# Nanobody replacements against a DUF4258 domain-containing protein

The target is a DUF4258 domain-containing protein from unclassified candidate division KSB1.

Target sequence: MAPVPEKILWLVSRGYIEFSGKGYKQLFAGPYDEDDVKNAILFGQVVKKERDETKVAKHKYTIIGPAQNGVSLYCCGKIRKKISGEEYFIITFHDDKS

Starting nanobody, numbered sequentially along the chain: QVQLQESGGGLVQAGGSLRLSCAASGSISSIFAYDWDRQAPGKQRELVATIFRNGSTLYADSVKGRFTISRDNAKNTVYLQMNSLKPEDTAVYYCNAPDPFLSRHGGGYWGQGTQVTVSS

In silico complex, binder last:
Amino acid sequence: MAPVPEKILWLVSRGYIEFSGKGYKQLFAGPYDEDDVKNAILFGQVVKKERDETKVAKHKYTIIGPAQNGVSLYCCGKIRKKISGEEYFIITFHDDKS
Amino acid sequence: QVQLQESGGGLVQAGGSLRLSCAASGSISSIFAYDWDRQAPGKQRELVATIFRNGSTLYADSVKGRFTISRDNAKNTVYLQMNSLKPEDTAVYYCNAPDPFLSRHGGGYWGQGTQVTVSS
């Protein structure tokens, strides 16, 4: 396991975070909110780093960390560029039963 | 607890220079980045520059090439060297440090701000 890159910590701390359509569905329907996902990233660790399909030097990160109540969350995301700057993009998240 | 104290603001003519300082004290070992933000009258606060623990930096497009963020780890002080100042750089400048425990939008420790006024 590895520390979360400081760039990701900074993006999340600044509120430069966005969710996929699946991610928003999980927020709406599940017991964990955006602050829980932020907490899991800020206090979590990278357990997997994968290439993001078609782009050189782009990676997806699997981060496991605690929700605000201490339950482990699984969070998959990536750094994404936009016109306004970079953001951390949450692809999916859920509680981590492993 | 982190305390951030800005200094170095003032009145300067267009084309001039100022160096802002941000002295950090308290429980600073967990700080992974320092930001300078600014807020002009009637405008939203905007990021100016960031320096990360590893020394890498980010700049707003409006200040690239004119402003330089740096730090002195022995003094726990972050600097913003502002050159070629323009009237549109007039704002209150804030030093801030993200805090993992204050994980809301732009959460963290903030200084009180220092006024920079650039006259034409």

The structures and binding effects below, however plausible, are computed predictions and have not been measured.

## 1. Positions 50 and 103

The mutant with T to I at position 50 and S to W at position 103 is predicted to be a compromised binder, so the starting design remains the reference.

Binder T50, in CDR2, rests against target W10, while S103, in CDR3, only grazes target K38 and L42. The mutant has no reliable docked structure. Isoleucine removes a hydroxyl and tryptophan adds considerable bulk, and either could spoil the fit.

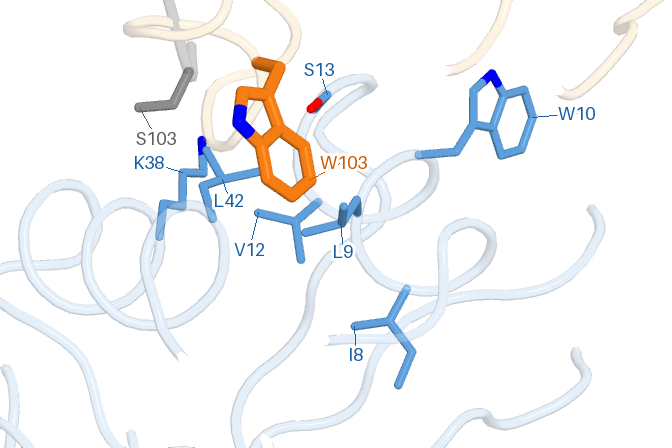
S to W at position 103, overlaid on the earlier pose near target S13, K38 and L42, with the old side chain gray, the new one orange and target residues blue. These views use one predicted model apiece and draw its polar contacts as dashes; only those that persist from model to model count as bonds in the text.

## 2. Positions 30 and 103

With S to G at position 30 and S to I at position 103, the nanobody is expected to bind more strongly than the reference. Both replacements carry forward.

Position 30, in CDR1, makes no lasting contact as either residue. Binder I103, however, packs against target S13 and L42, where serine hardly reached the surface. A medium-sized hydrophobic group beside a leucine is the likelier source of the gain, though glycine could also help the loop adjust.

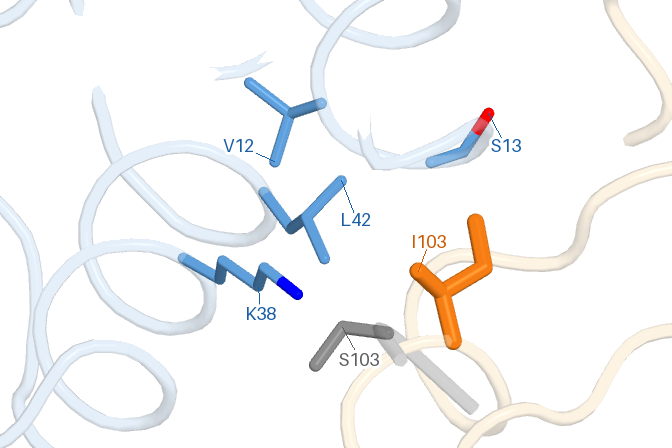
S to I at position 103, with target V12, S13, K38 and L42.

## 3. Positions 32 and 35

Relative to the reference, F to R at position 32 with D to A at position 35 greatly weakens the predicted association. Neither is kept.

In CDR1, binder F32 lies against target E6, L9 and W10. Binder D35 hydrogen-bonds to W10 and forms a salt bridge with target R14. The mutant cannot be placed with confidence, plausibly because it puts a charge on a largely hydrophobic patch while taking away the acid facing R14.

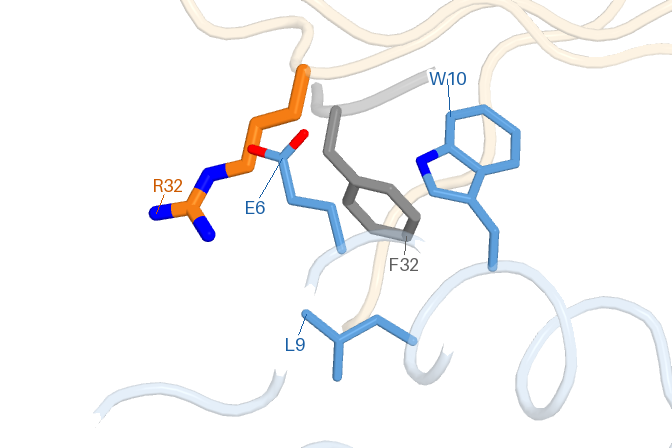
F to R at position 32, with target E6, L9 and W10.

## 4. Position 108

Carrying G to D at position 108, the binder is predicted to attach far less firmly, and the reference stands.

Binder G108, in CDR3, has no persistent target contact, so the contacts do not explain why a credible pose disappears. The loop may need glycine's backbone freedom, or may not tolerate a charge here.

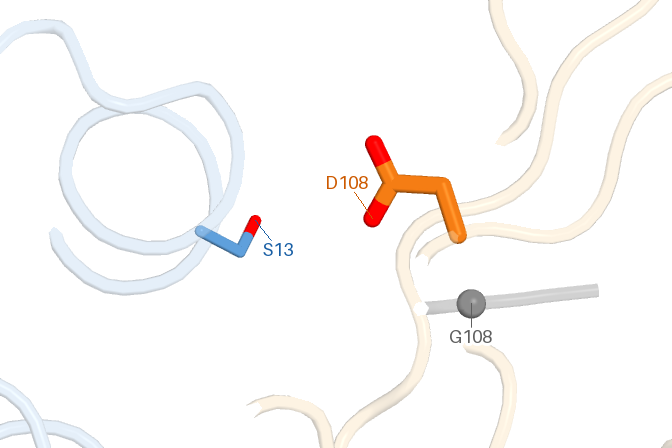
G to D at position 108, with target S13.

## 5. Positions 53 and 103

After R to K at position 53 and I to L at position 103, the modelled binding is much looser. Both are dropped.

Binder R53, in CDR2, forms a salt bridge with target E6, and I103 sits against target S13 and L42. Both replacements look conservative, yet no dependable pose remains. Lysine keeps the charge with less reach, and leucine branches farther from the backbone than isoleucine. Shape may matter at either site.

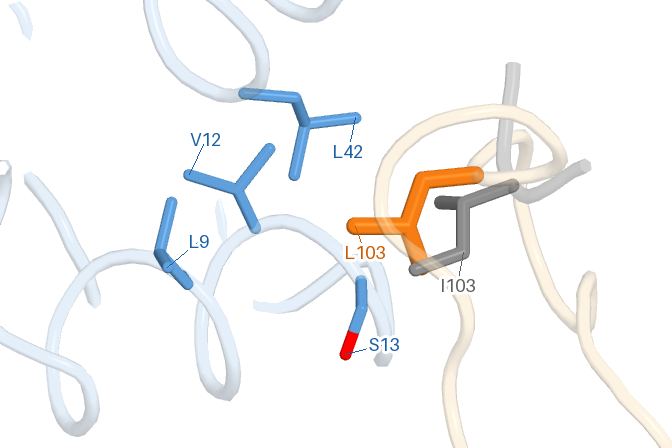
I to L at position 103, overlaid on the earlier pose with target L9, V12, S13 and L42.

## 6. Positions 52 and 53

Combining F to W at position 52 with R to S at position 53 is predicted to reduce affinity, leaving the reference unchanged.

These CDR2 neighbors meet the same target helix, F52 at W10 and R53 at E6. The mutant's placement is uncertain. The larger ring may crowd W10, and serine cannot maintain the salt bridge, but their effects cannot be separated.

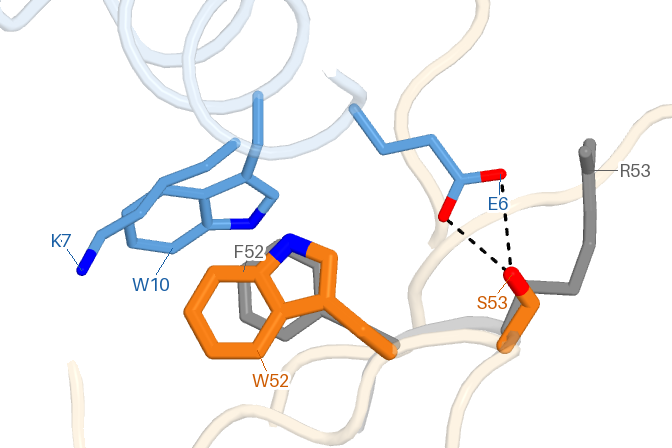
F to W at position 52 and R to S at position 53, with target E6, K7 and W10.

## 7. Positions 28 and 98

The mutant with I to T at position 28 and P to V at position 98 behaves as an improved binder in the prediction and becomes the reference.

Position 28, in CDR1, has no stable contact before or after. In CDR3, P98 only brushes target W10 and S13, whereas V98 packs against S13 and R14.

The whole pose also shifts. Binder F32 leaves target E6 and W10 for S13, L42 and F43, and binder D35 loses its hydrogen bond to W10. My inference is that valine permits a better seating, with F32 on a more hydrophobic patch, although T28 may contribute.

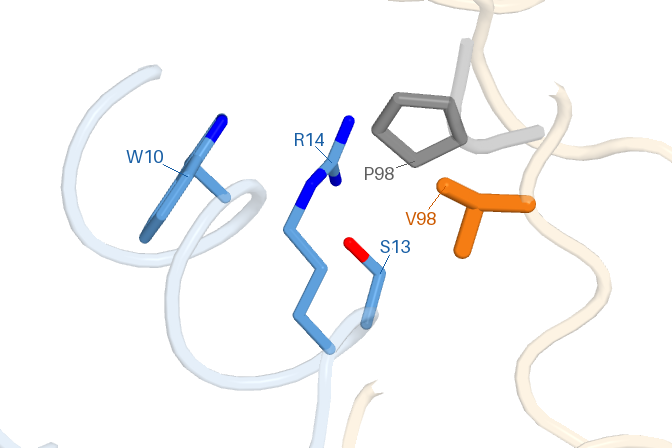
P to V at position 98, with target W10, S13 and R14.

## 8. Positions 100 and 106

With P to T at position 100 and G to D at position 106, expect much weaker binding than the reference. Neither goes forward.

Both sites are in CDR3. Binder P100 lies against target S13 and L42, and its backbone hydrogen-bonds to K38. Binder G106 skims target R14. An acid near that arginine might seem attractive, but no convincing complex emerges. Losing proline's rigidity or glycine's flexibility could reshape the loop.

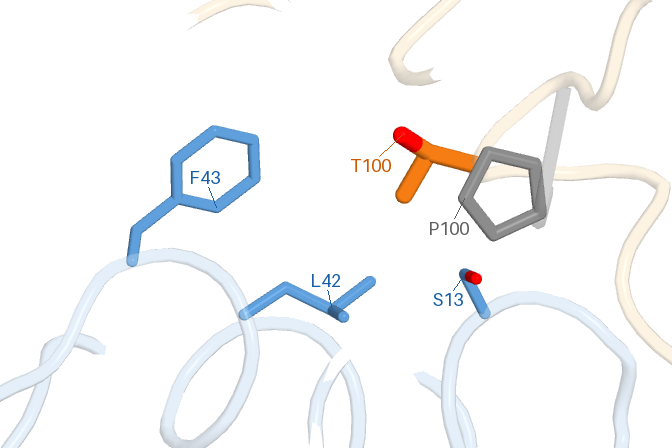
P to T at position 100, overlaid on the earlier pose with target S13, L42 and F43.

## 9. Positions 56 and 98

S to K at position 56 with V to S at position 98 sharply weakens the computed association, so the reference holds.

Binder S56, in CDR2, touches target E6, and V98 packs against target S13 and R14. The mutant has no trustworthy pose. Serine probably gives up valine's nonpolar packing, while lysine, despite complementing the charge of E6, may be too long for the spot.

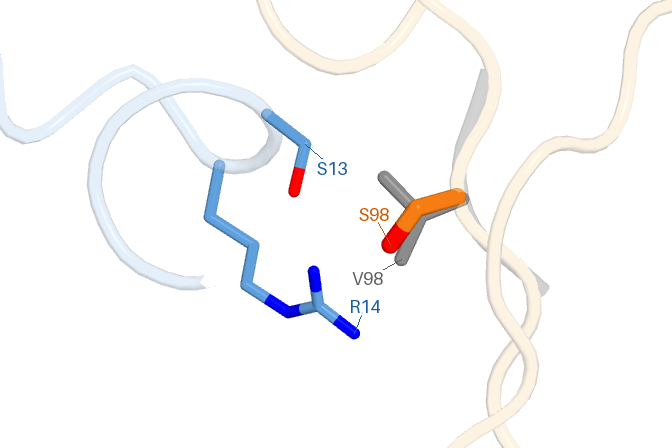
V to S at position 98, overlaid on the earlier pose with target S13 and R14.

## 10. Positions 100 and 106

Carrying P to L at position 100 and G to E at position 106, the binder is expected to attach far less firmly. Both are discarded.

Leucine could in principle preserve the nonpolar contact with target L42, and glutamate has more reach toward target R14 than aspartate. Docking is nevertheless unresolved, which again suggests that CDR3 depends on the geometry of proline, glycine or both.

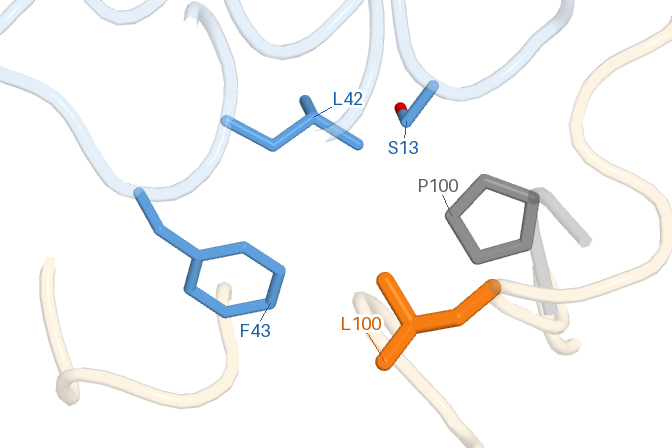
P to L at position 100, overlaid on the earlier pose with target S13, L42 and F43.

## 11. Positions 50 and 106

After T to L at position 50 and G to N at position 106, predicted binding is far looser, and the reference stays.

In the current pose, binder T50 both packs against target W10 and hydrogen-bonds to it, a bond that leucine's side chain cannot make. Asparagine adds bulk beside target R14, this time without charge. No clear pose survives, and either replacement could be responsible.

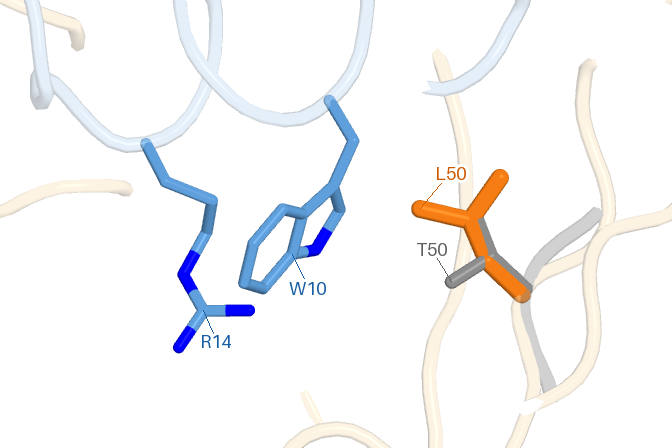
T to L at position 50, with target W10 and R14.

## 12. Position 53

R to I at position 53 is predicted to enhance affinity and joins the reference.

In the shifted pose, binder R53 no longer pairs with target E6 and merely grazes F43. I53 makes no regular contact, so new packing does not explain the gain. Removing a long, unpaired charge from the edge of a hydrophobic patch may help. The lysine and serine mutants were made while the salt bridge still existed, and each included another replacement.

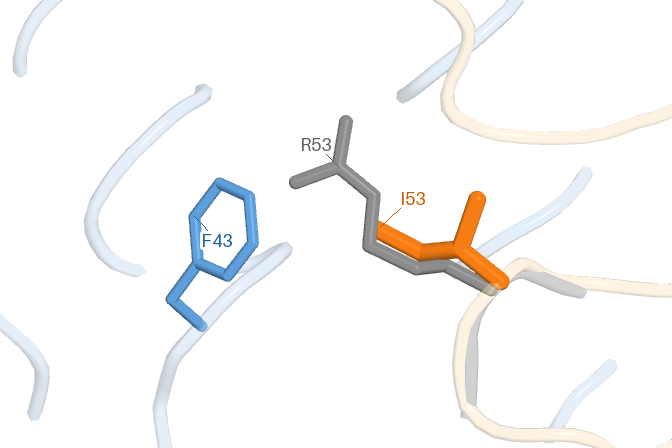
R to I at position 53, with target F43.

## 13. Positions 35 and 100

The mutant with D to E at position 35 and P to A at position 100 is modelled as a severely compromised binder and is set aside.

Binder D35 forms a salt bridge with target R14, and P100 contacts target S13, K38 and L42. The mutant cannot be docked reliably. Glutamate retains the charge but may overshoot, while alanine loses the ring that shapes and packs the loop.

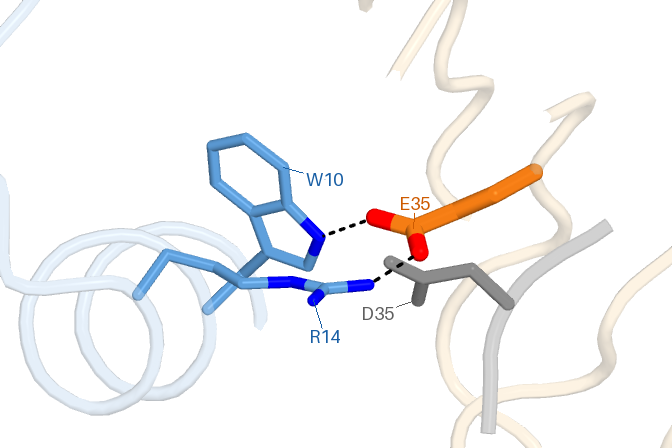
D to E at position 35, with target W10 and R14.

## 14. Positions 32 and 98

With F to K at position 32 and V to Q at position 98, the nanobody is expected to bind far more weakly. The reference is retained.

Binder F32 covers target L9, S13, L42 and F43, and V98 sits against S13 and R14. Both become flexible, polar side chains, and the pose is left undetermined. Burying such groups without partners is probably costly.

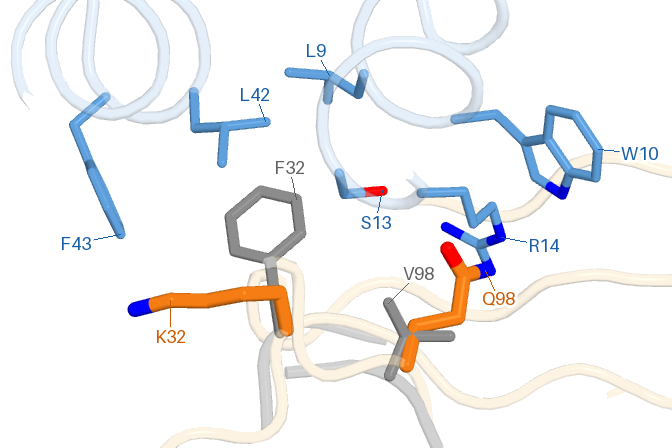
F to K at position 32 and V to Q at position 98, overlaid on the earlier pose with target L9, W10, S13, R14, L42 and F43.

## 15. Positions 33 and 102

Relative to the reference, A to S at position 33 with L to R at position 102 strengthens the predicted association. Both are adopted.

Binder A33, in CDR1, makes only fleeting contact with target R14, whereas S33 hydrogen-bonds to it. Position 102, in CDR3, has no consistent contact as either residue. The new bond is the visible explanation, but arginine may also suit an exposed site better than leucine.

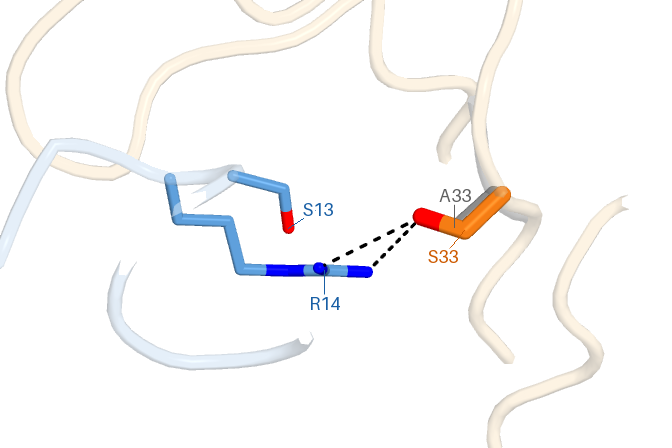
A to S at position 33, with target S13 and R14.

## 16. Position 52

Carrying F to H at position 52, the binder is predicted to attach much less firmly, so phenylalanine stays.

Binder F52 packs against target E6, L9 and W10, while H52 reaches only L9. Because this replacement is made alone, the loss belongs to this position. The smaller, more polar ring apparently cannot cover the helix as phenylalanine does.

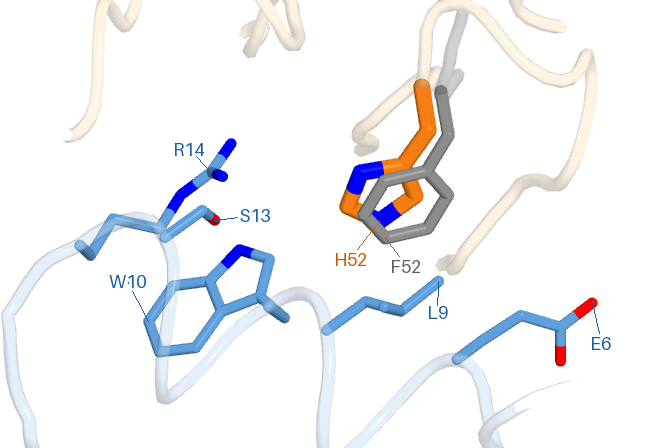
F to H at position 52, with target E6, L9, W10, S13 and R14.

## 17. Positions 33 and 105

After S to A at position 33 and H to R at position 105, the binder is expected to bind about as before. The reference is kept.

Binder A33 loses the hydrogen bond to target R14. In CDR3, R105 retains the backbone-to-backbone bond with R14 but trades histidine's bond to the target G15 backbone for packing against Y16. The changes may offset each other, or each may matter little, so the S33 bond is not shown to be essential.

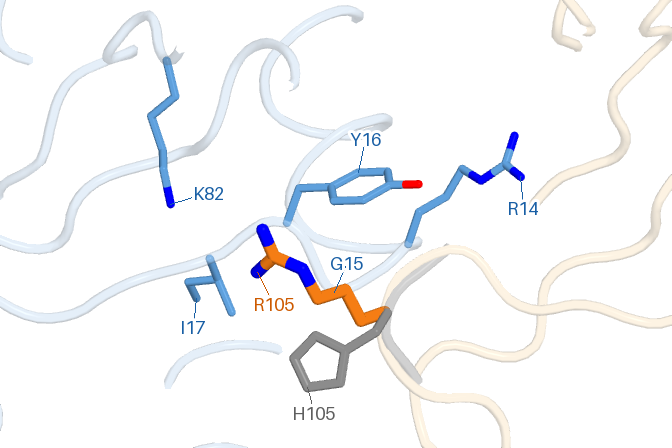
H to R at position 105, with target R14, G15, Y16, I17 and K82.

## The best design

Mutant 15 is the best overall, with far better predicted binding than the start and a moderately confident interface. It carries T28, G30, S33, I53, V98, R102 and I103.

Final sequence: QVQLQESGGGLVQAGGSLRLSCAASGSTSGIFSYDWDRQAPGKQRELVATIFINGSTLYADSVKGRFTISRDNAKNTVYLQMNSLKPEDTAVYYCNAVDPFRIRHGGGYWGQGTQVTVSS

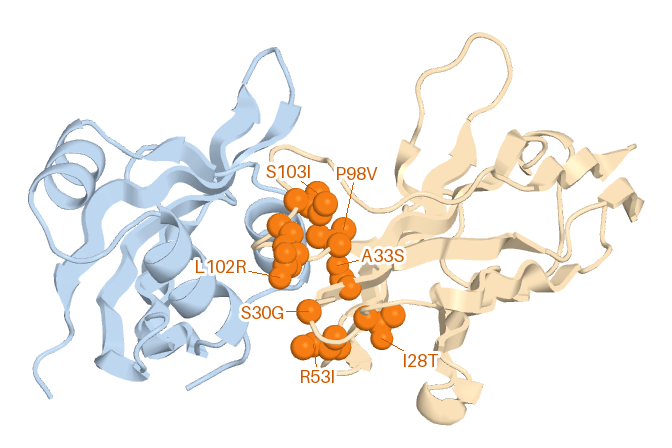
The final complex, with the target pale blue, the binder pale orange and side chains that differ from the start as orange spheres.

## What this target wants from a binder

The predictions favor nonpolar cover for the target's helical surface. Binder F32 lies over L9, L42 and F43, and F52 over E6, L9 and W10, flanked by L47 and L58. Compact V98 and P100 sit against target S13, while F101 meets target D35, K38 and N39. Isoleucine is favored at binder positions 53 and 103, although neither is a main contact in the final pose.

The preferred polar partners are short. Binder T50 hydrogen-bonds to target W10, while D35 and S33 engage target R14, which also pairs with the backbone of binder H105 and G106.

The predictions argue most directly against histidine at binder position 52 and aspartate at 108. With less certainty, since the replacements came in pairs, they disfavor charged or polar residues at 32 and 98, purely hydrophobic ones at 50, and replacing binder D35, P100 or G106.